The target is a Cro/Cl family transcriptional regulator from Betaproteobacteria.

Target sequence: MNLQEYLNSKGRGSTTALAKSIGAHVPDVSRWAEGKRPCPPWRCLKIEKYTNGVVSRKDLRPFDYKKHWPELEDAHDDN

Starting antibody Fv, with heavy (HC) and light (LC) chains each numbered sequentially: VH: QVQLQESGPGLVKPSQTLSLTCSFSGFLFSSGRVGIGWIRQPSGKGLEWLAYIHYKGFILYNPSLKSRLTISKDTSKNQVSLKITSVTAADTAVYFCARKRSRYADYWGQGTLVTVSS VL: DIQMTQSTSSLSASVGDRVTITCRASQRITGMLAWYQQKPGKAVKLLIYYASTLKSGVPSRFSGSGSGTDYTLTISSLQQEDFATYFCQQGLRSLGTFGQGTKLEIK

Co-folded model of the target and the binder:
Amino acid sequence: MNLQEYLNSKGRGSTTALAKSIGAHVPDVSRWAEGKRPCPPWRCLKIEKYTNGVVSRKDLRPFDYKKHWPELEDAHDDN
Amino acid sequence: QVQLQESGPGLVKPSQTLSLTCSFSGFLFSSGRVGIGWIRQPSGKGLEWLAYIHYKGFILYNPSLKSRLTISKDTSKNQVSLKITSVTAADTAVYFCARKRSRYADYWGQGTLVTVSS
Amino acid sequence: DIQMTQSTSSLSASVGDRVTITCRASQRITGMLAWYQQKPGKAVKLLIYYASTLKSGVPSRFSGSGSGTDYTLTISSLQQEDFATYFCQQGLRSLGTFGQGTKLEIK
């Protein structure tokens, strides 16, 4: 899922809960979810872990995730 | 191979509940980080997302229709169901189910026509 | 809400032609754009995602480009089986929204 879908599916307070869990400011999480700013690479793994893989590092940075996490380039996920 | 197929009633009277079932095969729902959603297309018109359910149970509804929609899954049967309450002629459309992998529907069913008529 | 506009509803072409279909977003979508092919009574096919990434199994004559608000699908040499309706979809927010479609017809 993308970050906005995940937060919307969780309902009210979900943005605040995620921000608190990863040590980020609520407005920053909102900007990432809205696509107004890319999520910083060092936040992406924390979000992936918080969502138990539902929002992946690839979901958060689809155009340059290979630059930050080369190990994901070798993953086969055509299904 | 990934396959999805819709089944529905064909004809529904106004004010009744429309029930749709998506049967799918060729992928592991629980391991694929995917969900199943419903998209509709009125005759000669555009496509509209209605609802989505992730294999972990996270649900999204189209906000304009949310009060009338219920999506559910039965993982033991490889099925996802959609109910639309209080139907009108505006609900006449072809209904598609689709697998949503991340941001996009990568596999779709062939669609089922539902007509709402007196 | 992000509106997707395909300004051309119908386009006529011949086999072998180079065809370009356009899609415009009401705001920047940062390359979060997919193209779909629809034929009557058949499953819709995903052709391109992330603006320019070709889905596995899609012929190489299909390509996508664009950025910001303006995106294009190109078919480099039109084949008989390519006559269909083509939709764009933004993948930036929510479940996404679709363009109205561009029908590609035989000239």

The structures and outcomes described here are all computed predictions, and none has been measured in an experiment.

## Variant 1: HC 33

Judged against the starting design, HC R33N confers improved predicted binding. The arginine only grazes target G53 and S56, whereas asparagine hydrogen-bonds to the backbone of target G53 and V54 and rests against V54. A short amide probably suits this exposed backbone better than a long, charged side chain. The variant becomes the template, the best design so far, on which further mutations are made.

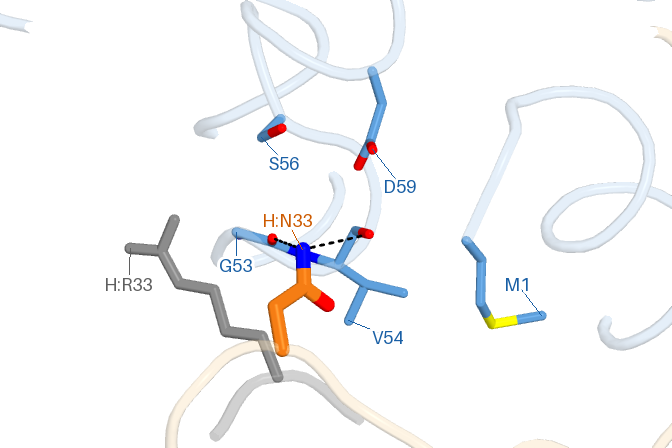
HC R33N near target G53, V54 and S56, with the old side chain in gray, the new one in orange and target residues in blue. Throughout, dashed lines are the polar contacts of just the one model drawn; only those that persist from model to model count as bonds in the text.

## Variant 2: HC 54

The bottom line on HC H54Q is much poorer predicted binding. Histidine sits against target M1 and V54, and with glutamine the complex cannot be modelled reliably. The compact ring may supply a fit that a flexible amide cannot, so the template keeps it.

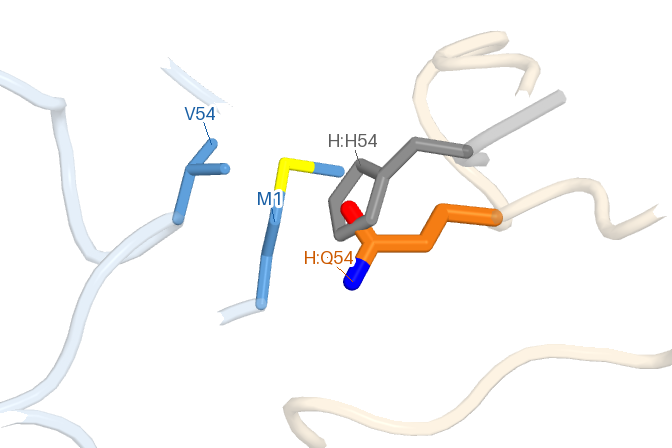
HC H54Q beside target M1 and V54.

## Variant 3: HC 33 and 54, LC 93 and 95

With HC N33L+H54L and LC R93N+L95H, the antibody is predicted to bind far worse. No dependable binding mode emerges, so the new contacts are unknown. Leucine cannot reproduce the side-chain hydrogen bonds of HC N33, and the variant also replaces the ring of HC H54 and the LC arginine that contacts target Q4 and E34. Any of these could contribute, and the set is discarded.

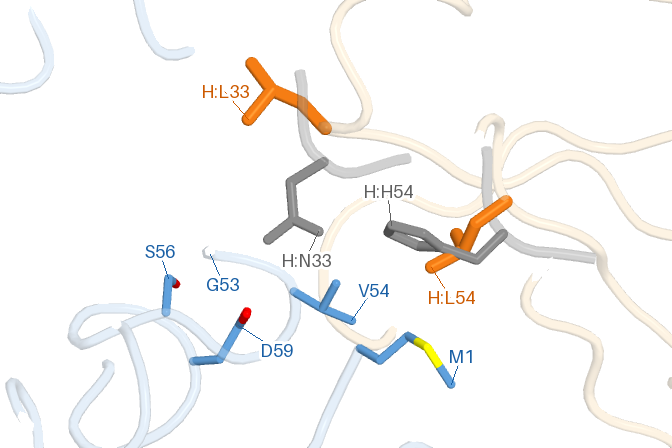
HC N33L+H54L laid onto the template's pose, near target M1, G53 and V54.

## Variant 4: HC 58 and 99

Compared with the template, HC F58Y+R99Y confers essentially no change in predicted binding. Tyrosine at HC 58 covers the same target residues as phenylalanine: M1, Y6, S9, K10 and V54. Neither residue at HC 99 makes a lasting contact. Elsewhere, HC R103 stops packing against target N2, with no evident net cost. Neither mutation is kept.

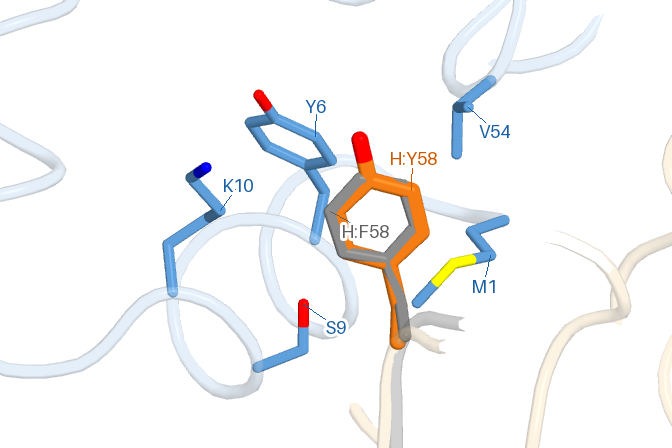
HC F58Y among target M1, Y6, S9, K10 and V54.

## Variant 5: HC 101, LC 94

For HC R101K with LC S94G, the result is poorer predicted binding. Lysine settles against target N79, where arginine only skims the D77 to N79 tail. Glycine keeps the backbone hydrogen bond from LC 94 to target Q4 but loses the one to N2. That loss, or a more flexible loop, may outweigh the new packing, although the mutations are not separated. Both are dropped.

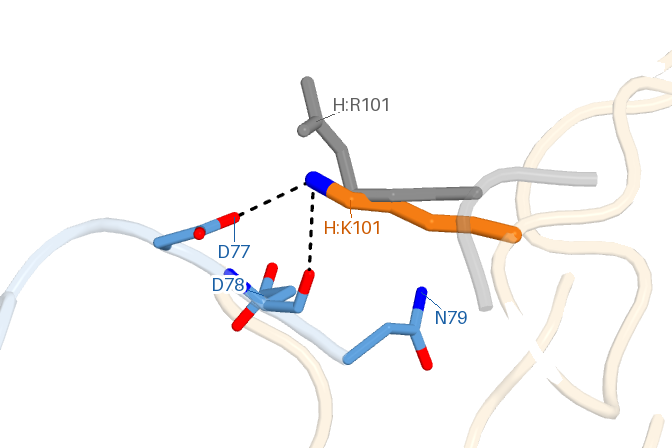
HC R101K beside target D77, D78 and N79.

## Variant 6: HC 55, 59 and 100, LC 93

The variant carrying HC Y55S+I59E+K100R and LC R93S is expected to bind worse. Contacts at the HC sites change little: 55 has no stable partner, 59 stays at the fringe of target S9, and 100 keeps its salt bridge to target E5.

Serine at LC 93, however, gives up arginine's packing against target Q4 and E34 and its hydrogen bond to the E34 backbone. This is the likeliest cost, even though it removes a positive charge from beside target K36. The template is unchanged.

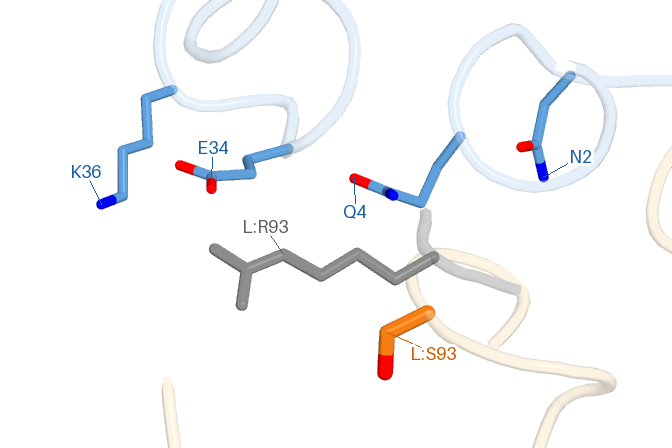
LC R93S near target Q4, E34 and K36.

## Variant 7: HC 33, 54 and 101, LC 50

Set against the template, HC N33I+H54F+R101H with LC Y50S greatly diminishes predicted binding. The antibody cannot be placed on the target with confidence. The mutations remove the amide that bonds to target G53 and V54, the histidine against target M1 and V54, and the tyrosine against target P62 and F63. With so much altered, no single mutation can be blamed, and none is retained.

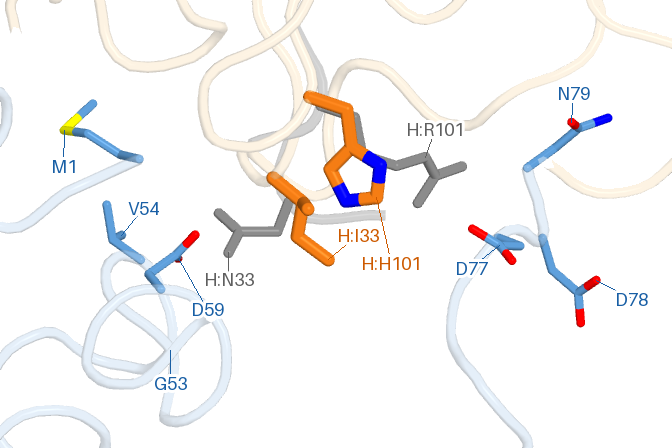
HC N33I+R101H with target G53, V54 and D77 to N79.

## Variant 8: LC 32

The bottom line on LC M32Y is that predicted binding is about the same. Methionine and tyrosine both lie against target P62 and F63, which suggests that this nonpolar patch accepts either a flexible chain or a ring. The template keeps methionine.

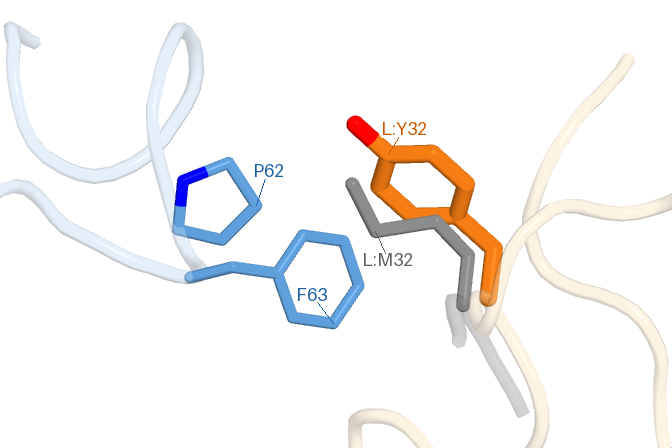
LC M32Y beside target P62 and F63.

## Variant 9: HC 33

With HC N33V, the antibody is predicted to bind far worse. Valine makes only glancing contact with target G53 and V54, and its side chain cannot replace asparagine's hydrogen bonds to their backbone. A new bond from HC R101 to the backbone of target H76 does not compensate. This mutation isolates the position and suggests that a small side chain is not enough without a polar group. Asparagine stays.

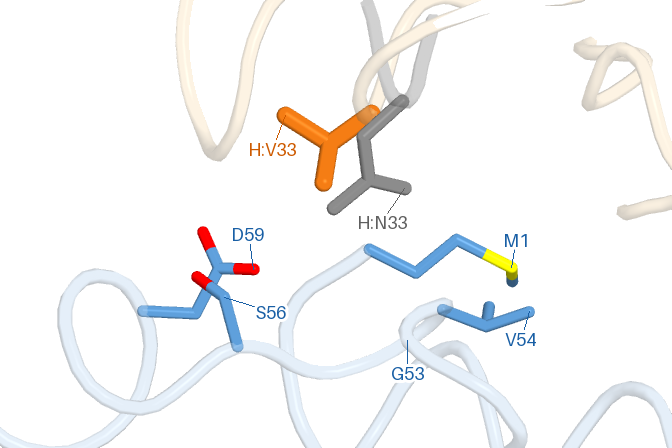
HC N33V near target G53, V54 and D59.

## Variant 10: HC 54

Relative to the template, HC H54W confers diminished predicted binding. Tryptophan keeps histidine's contact with target M1 but loses V54. HC N33 also loses its packing and hydrogen bonds at target G53 and V54, so the larger ring appears to disturb its neighbour's fit as well as its own. Histidine stays.

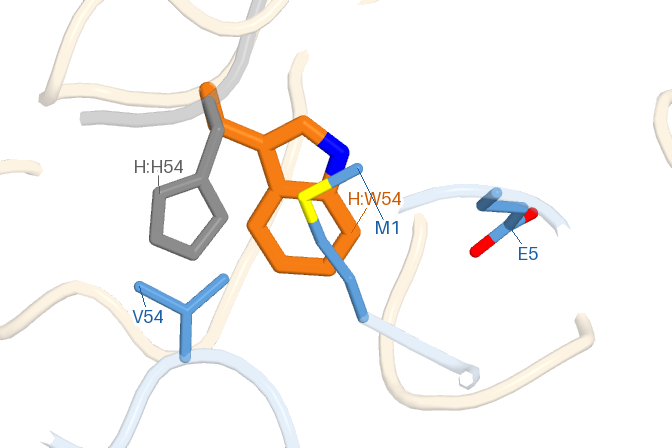
HC H54W with target M1, E5 and V54.

## Variant 11: HC 55 and 58

For HC Y55S+F58Y, the result is improved predicted binding. The contacts do not explain why: HC 55 has no stable target partner before or after, and HC 58 still covers target M1, Y6, S9, K10 and V54. Each mutation has already appeared in a combination that brings no gain, which shows how little a group's result says about its members. Both enter the template.

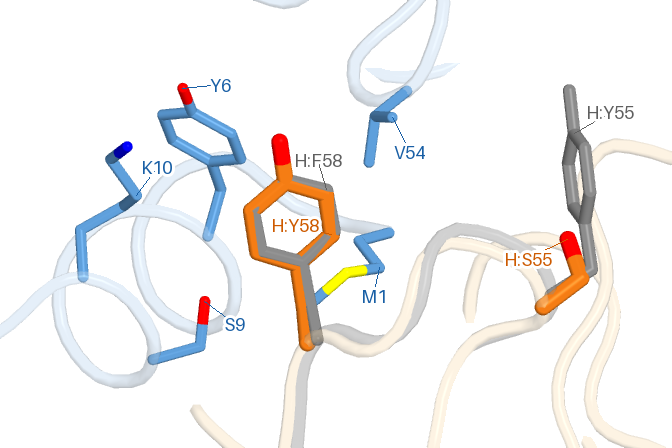
HC Y55S+F58Y with target M1, Y6, S9, K10 and V54.

## Variant 12: HC 58, 59, 60 and 103

The HC Y58V+I59E+L60V+R103Y variant is expected to bind better. Valine at HC 58 keeps target M1 and V54 while releasing Y6, S9 and K10. Valine at HC 60 keeps target E5 and trades N8 and S9 for M1. HC 59 remains marginal. Tyrosine at HC 103 preserves arginine's contact with target N2 and its bond to the D59 backbone, and adds packing against D59.

Unmutated residues respond too. HC Y52 now lies against target E5 and hydrogen-bonds to it, while HC N33 leaves target G53 and V54 to bond with D59. The smaller side chains may let the antibody settle more closely around the target's N-terminus. The gain belongs to the whole set, which is carried forward.

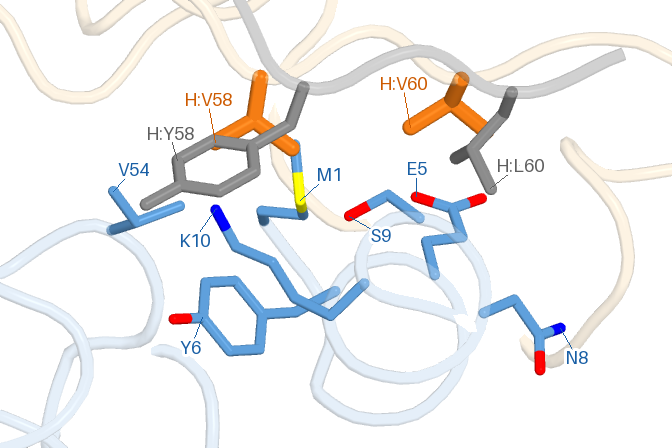
HC Y58V+L60V near target M1, E5, S9 and V54.

## Variant 13: HC 60 and 101

Judged against the new template, HC V60S+R101H weakens predicted binding. Serine gains a hydrogen bond to target E5 but loses valine's contact with M1, and histidine loses arginine's bond to the target D77 backbone. Despite some new packing elsewhere, HC Y52 lets go of target E5, and HC S102 loses its bond to the target M1 backbone. A new hydrogen bond can thus come with a net loss. Both mutations are dropped.

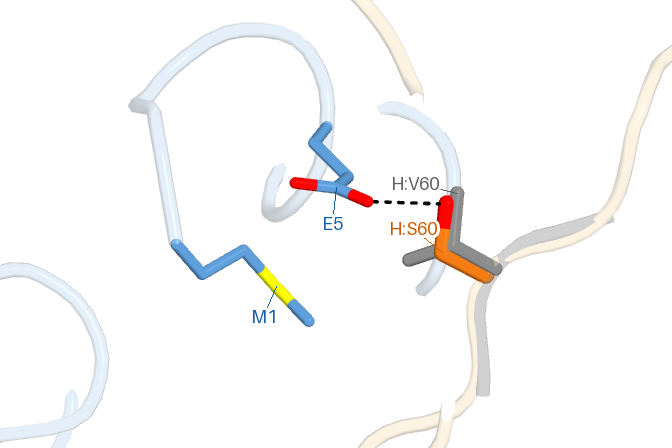
HC V60S beside target M1 and E5.

## Variant 14: HC 100, LC 31, 92 and 95

The bottom line on HC K100R with LC G31Q+L92K+L95N is poorer predicted binding. LC Q31 and K92 firm up faint contacts with target F63 and G35, respectively, and HC 100 keeps its salt bridge to target E5. However, E5 loses its hydrogen bonds to HC Y52 and the LC 95 backbone, and HC R101 no longer bonds to target D77. The added packing seems a poor exchange for these bonds, and the template stands.

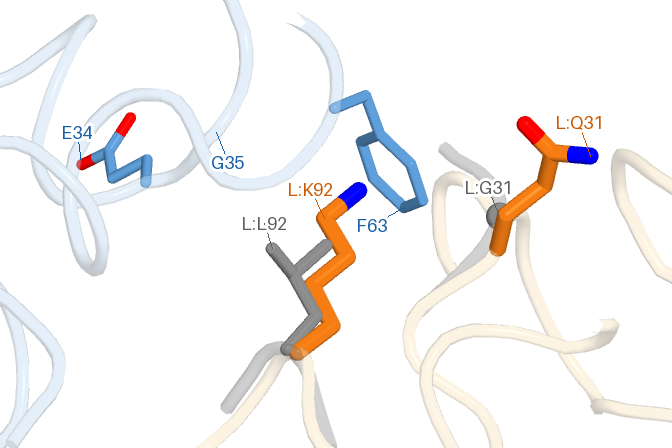
LC G31Q+L92K with target E34, G35 and F63.

## Variant 15: HC 60, 101 and 103, LC 91

With HC V60W+R101N+Y103R and LC G91N, the antibody is predicted to bind worse. Tryptophan touches target E5 but not M1, HC N101 loses the bond to target D77, and HC R103 keeps the bond to the target D59 backbone without tyrosine's packing. LC 91 still only brushes target N2. Other LC residues gain contacts, but the bonds from HC Y52 to target E5 and HC S102 to target M1 disappear, perhaps because tryptophan is too bulky here. The set is discarded.

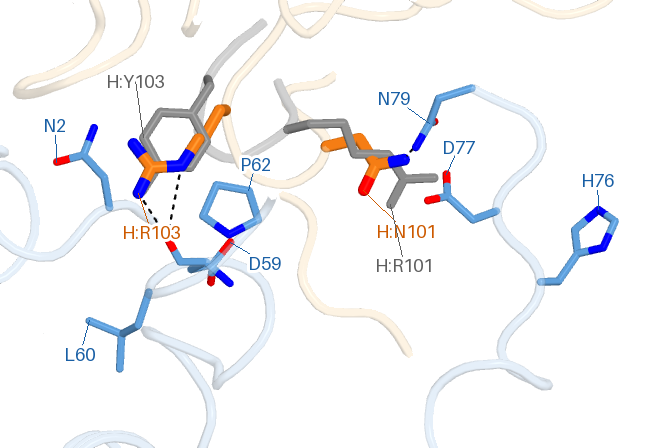
HC R101N+Y103R near target N2, D59 and D77.

## Variant 16: HC 60 and 103, LC 32 and 93

Compared with the template, HC V60L+Y103R with LC M32Y+R93S greatly diminishes predicted binding. Leucine keeps target M1 and E5 and reaches S9, and LC Y32 preserves contact with target P62 and F63. But HC 103 loses its packing against target D59, and LC S93 loses target E34 and scarcely reaches Q4.

HC N33 regains its bond to target G53, while HC Y52 and S102 again lose theirs to target E5 and M1. Losses on both chains plausibly add up, and nothing is carried forward.

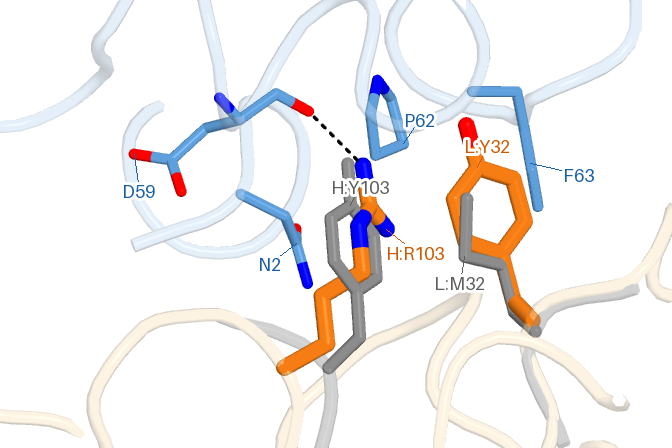
HC Y103R and LC M32Y with target N2, D59, P62 and F63.

## Variant 17: HC 60

For HC V60T, the result is poorer predicted binding. Threonine has nearly valine's shape, with a hydroxyl in place of a methyl group. It keeps contact with target E5 but loses M1. Hydrogen bonds from HC Y52 and LC L95 to target E5 vanish, as does that from HC S102 to target N2, although LC G91 gains one to N2. This isolated change suggests that nonpolar contact with M1 helps hold the surrounding network in place. Valine stays.

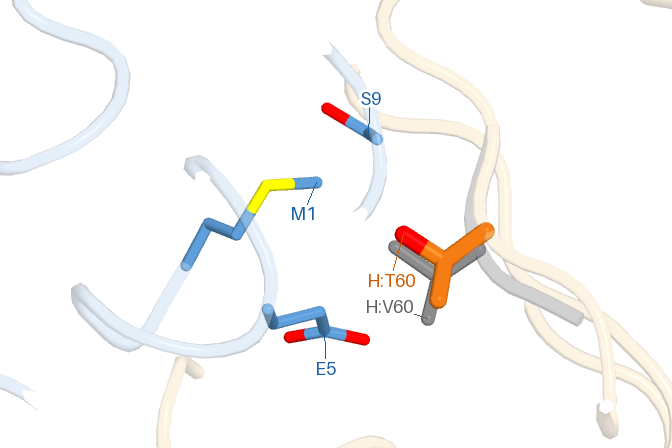
HC V60T near target M1, E5 and S9.

## What the target wants from a binder

The best design overall is variant 12, which carries HC R33N+Y55S+F58V+I59E+L60V+R103Y relative to the start and an unchanged LC. It is predicted to bind far better than the starting design, and its interface is modelled with confidence.

Final sequences: VH: QVQLQESGPGLVKPSQTLSLTCSFSGFLFSSGNVGIGWIRQPSGKGLEWLAYIHSKGVEVYNPSLKSRLTISKDTSKNQVSLKITSVTAADTAVYFCARKRSYYADYWGQGTLVTVSS VL: DIQMTQSTSSLSASVGDRVTITCRASQRITGMLAWYQQKPGKAVKLLIYYASTLKSGVPSRFSGSGSGTDYTLTISSLQQEDFATYFCQQGLRSLGTFGQGTKLEIK

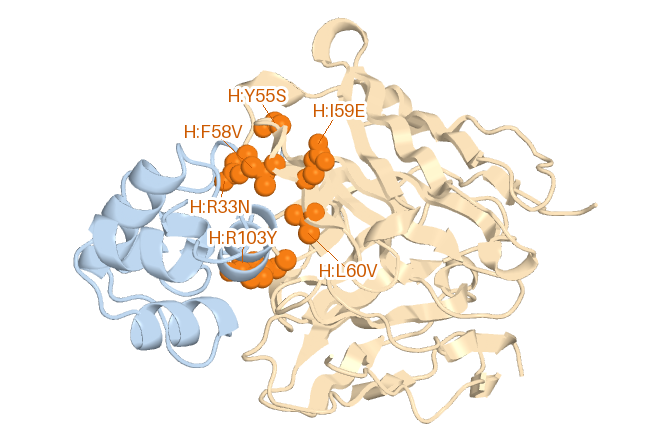
The final complex, with the target in pale blue, the antibody in pale orange and side chains that differ from the start as orange spheres.

The predictions favor a compact, largely nonpolar surface around target M1 and V54. Histidine at HC 54 and valine at HC 58 touch both, while HC Y52 and V60 also meet M1. HC 60 appears to need a small hydrophobic side chain, since even threonine does worse.

Around this core, they favor polar partners for the target's acidic residues and exposed backbone. Target E5 takes a salt bridge from HC K100 and hydrogen bonds from HC Y52 and the LC L95 backbone. Target D59 is met by HC N33, S102 and Y103. Farther out, arginines at HC 101 and LC 93 reach the backbone of target D77 and E34, respectively. LC Y50 and M32 cover target P62 and F63, with tyrosine also tolerated at LC 32.

The predictions disfavor aliphatic residues at HC 33, glutamine or tryptophan at HC 54, and polar residues at HC 60. Larger residues at HC 60 and shorter ones at LC 93 also look unfavorable, though that evidence comes only from combinations. Finally, they favor preserving the bond from HC Y52 to target E5: every variant that loses it fares worse, whatever contacts it gains elsewhere.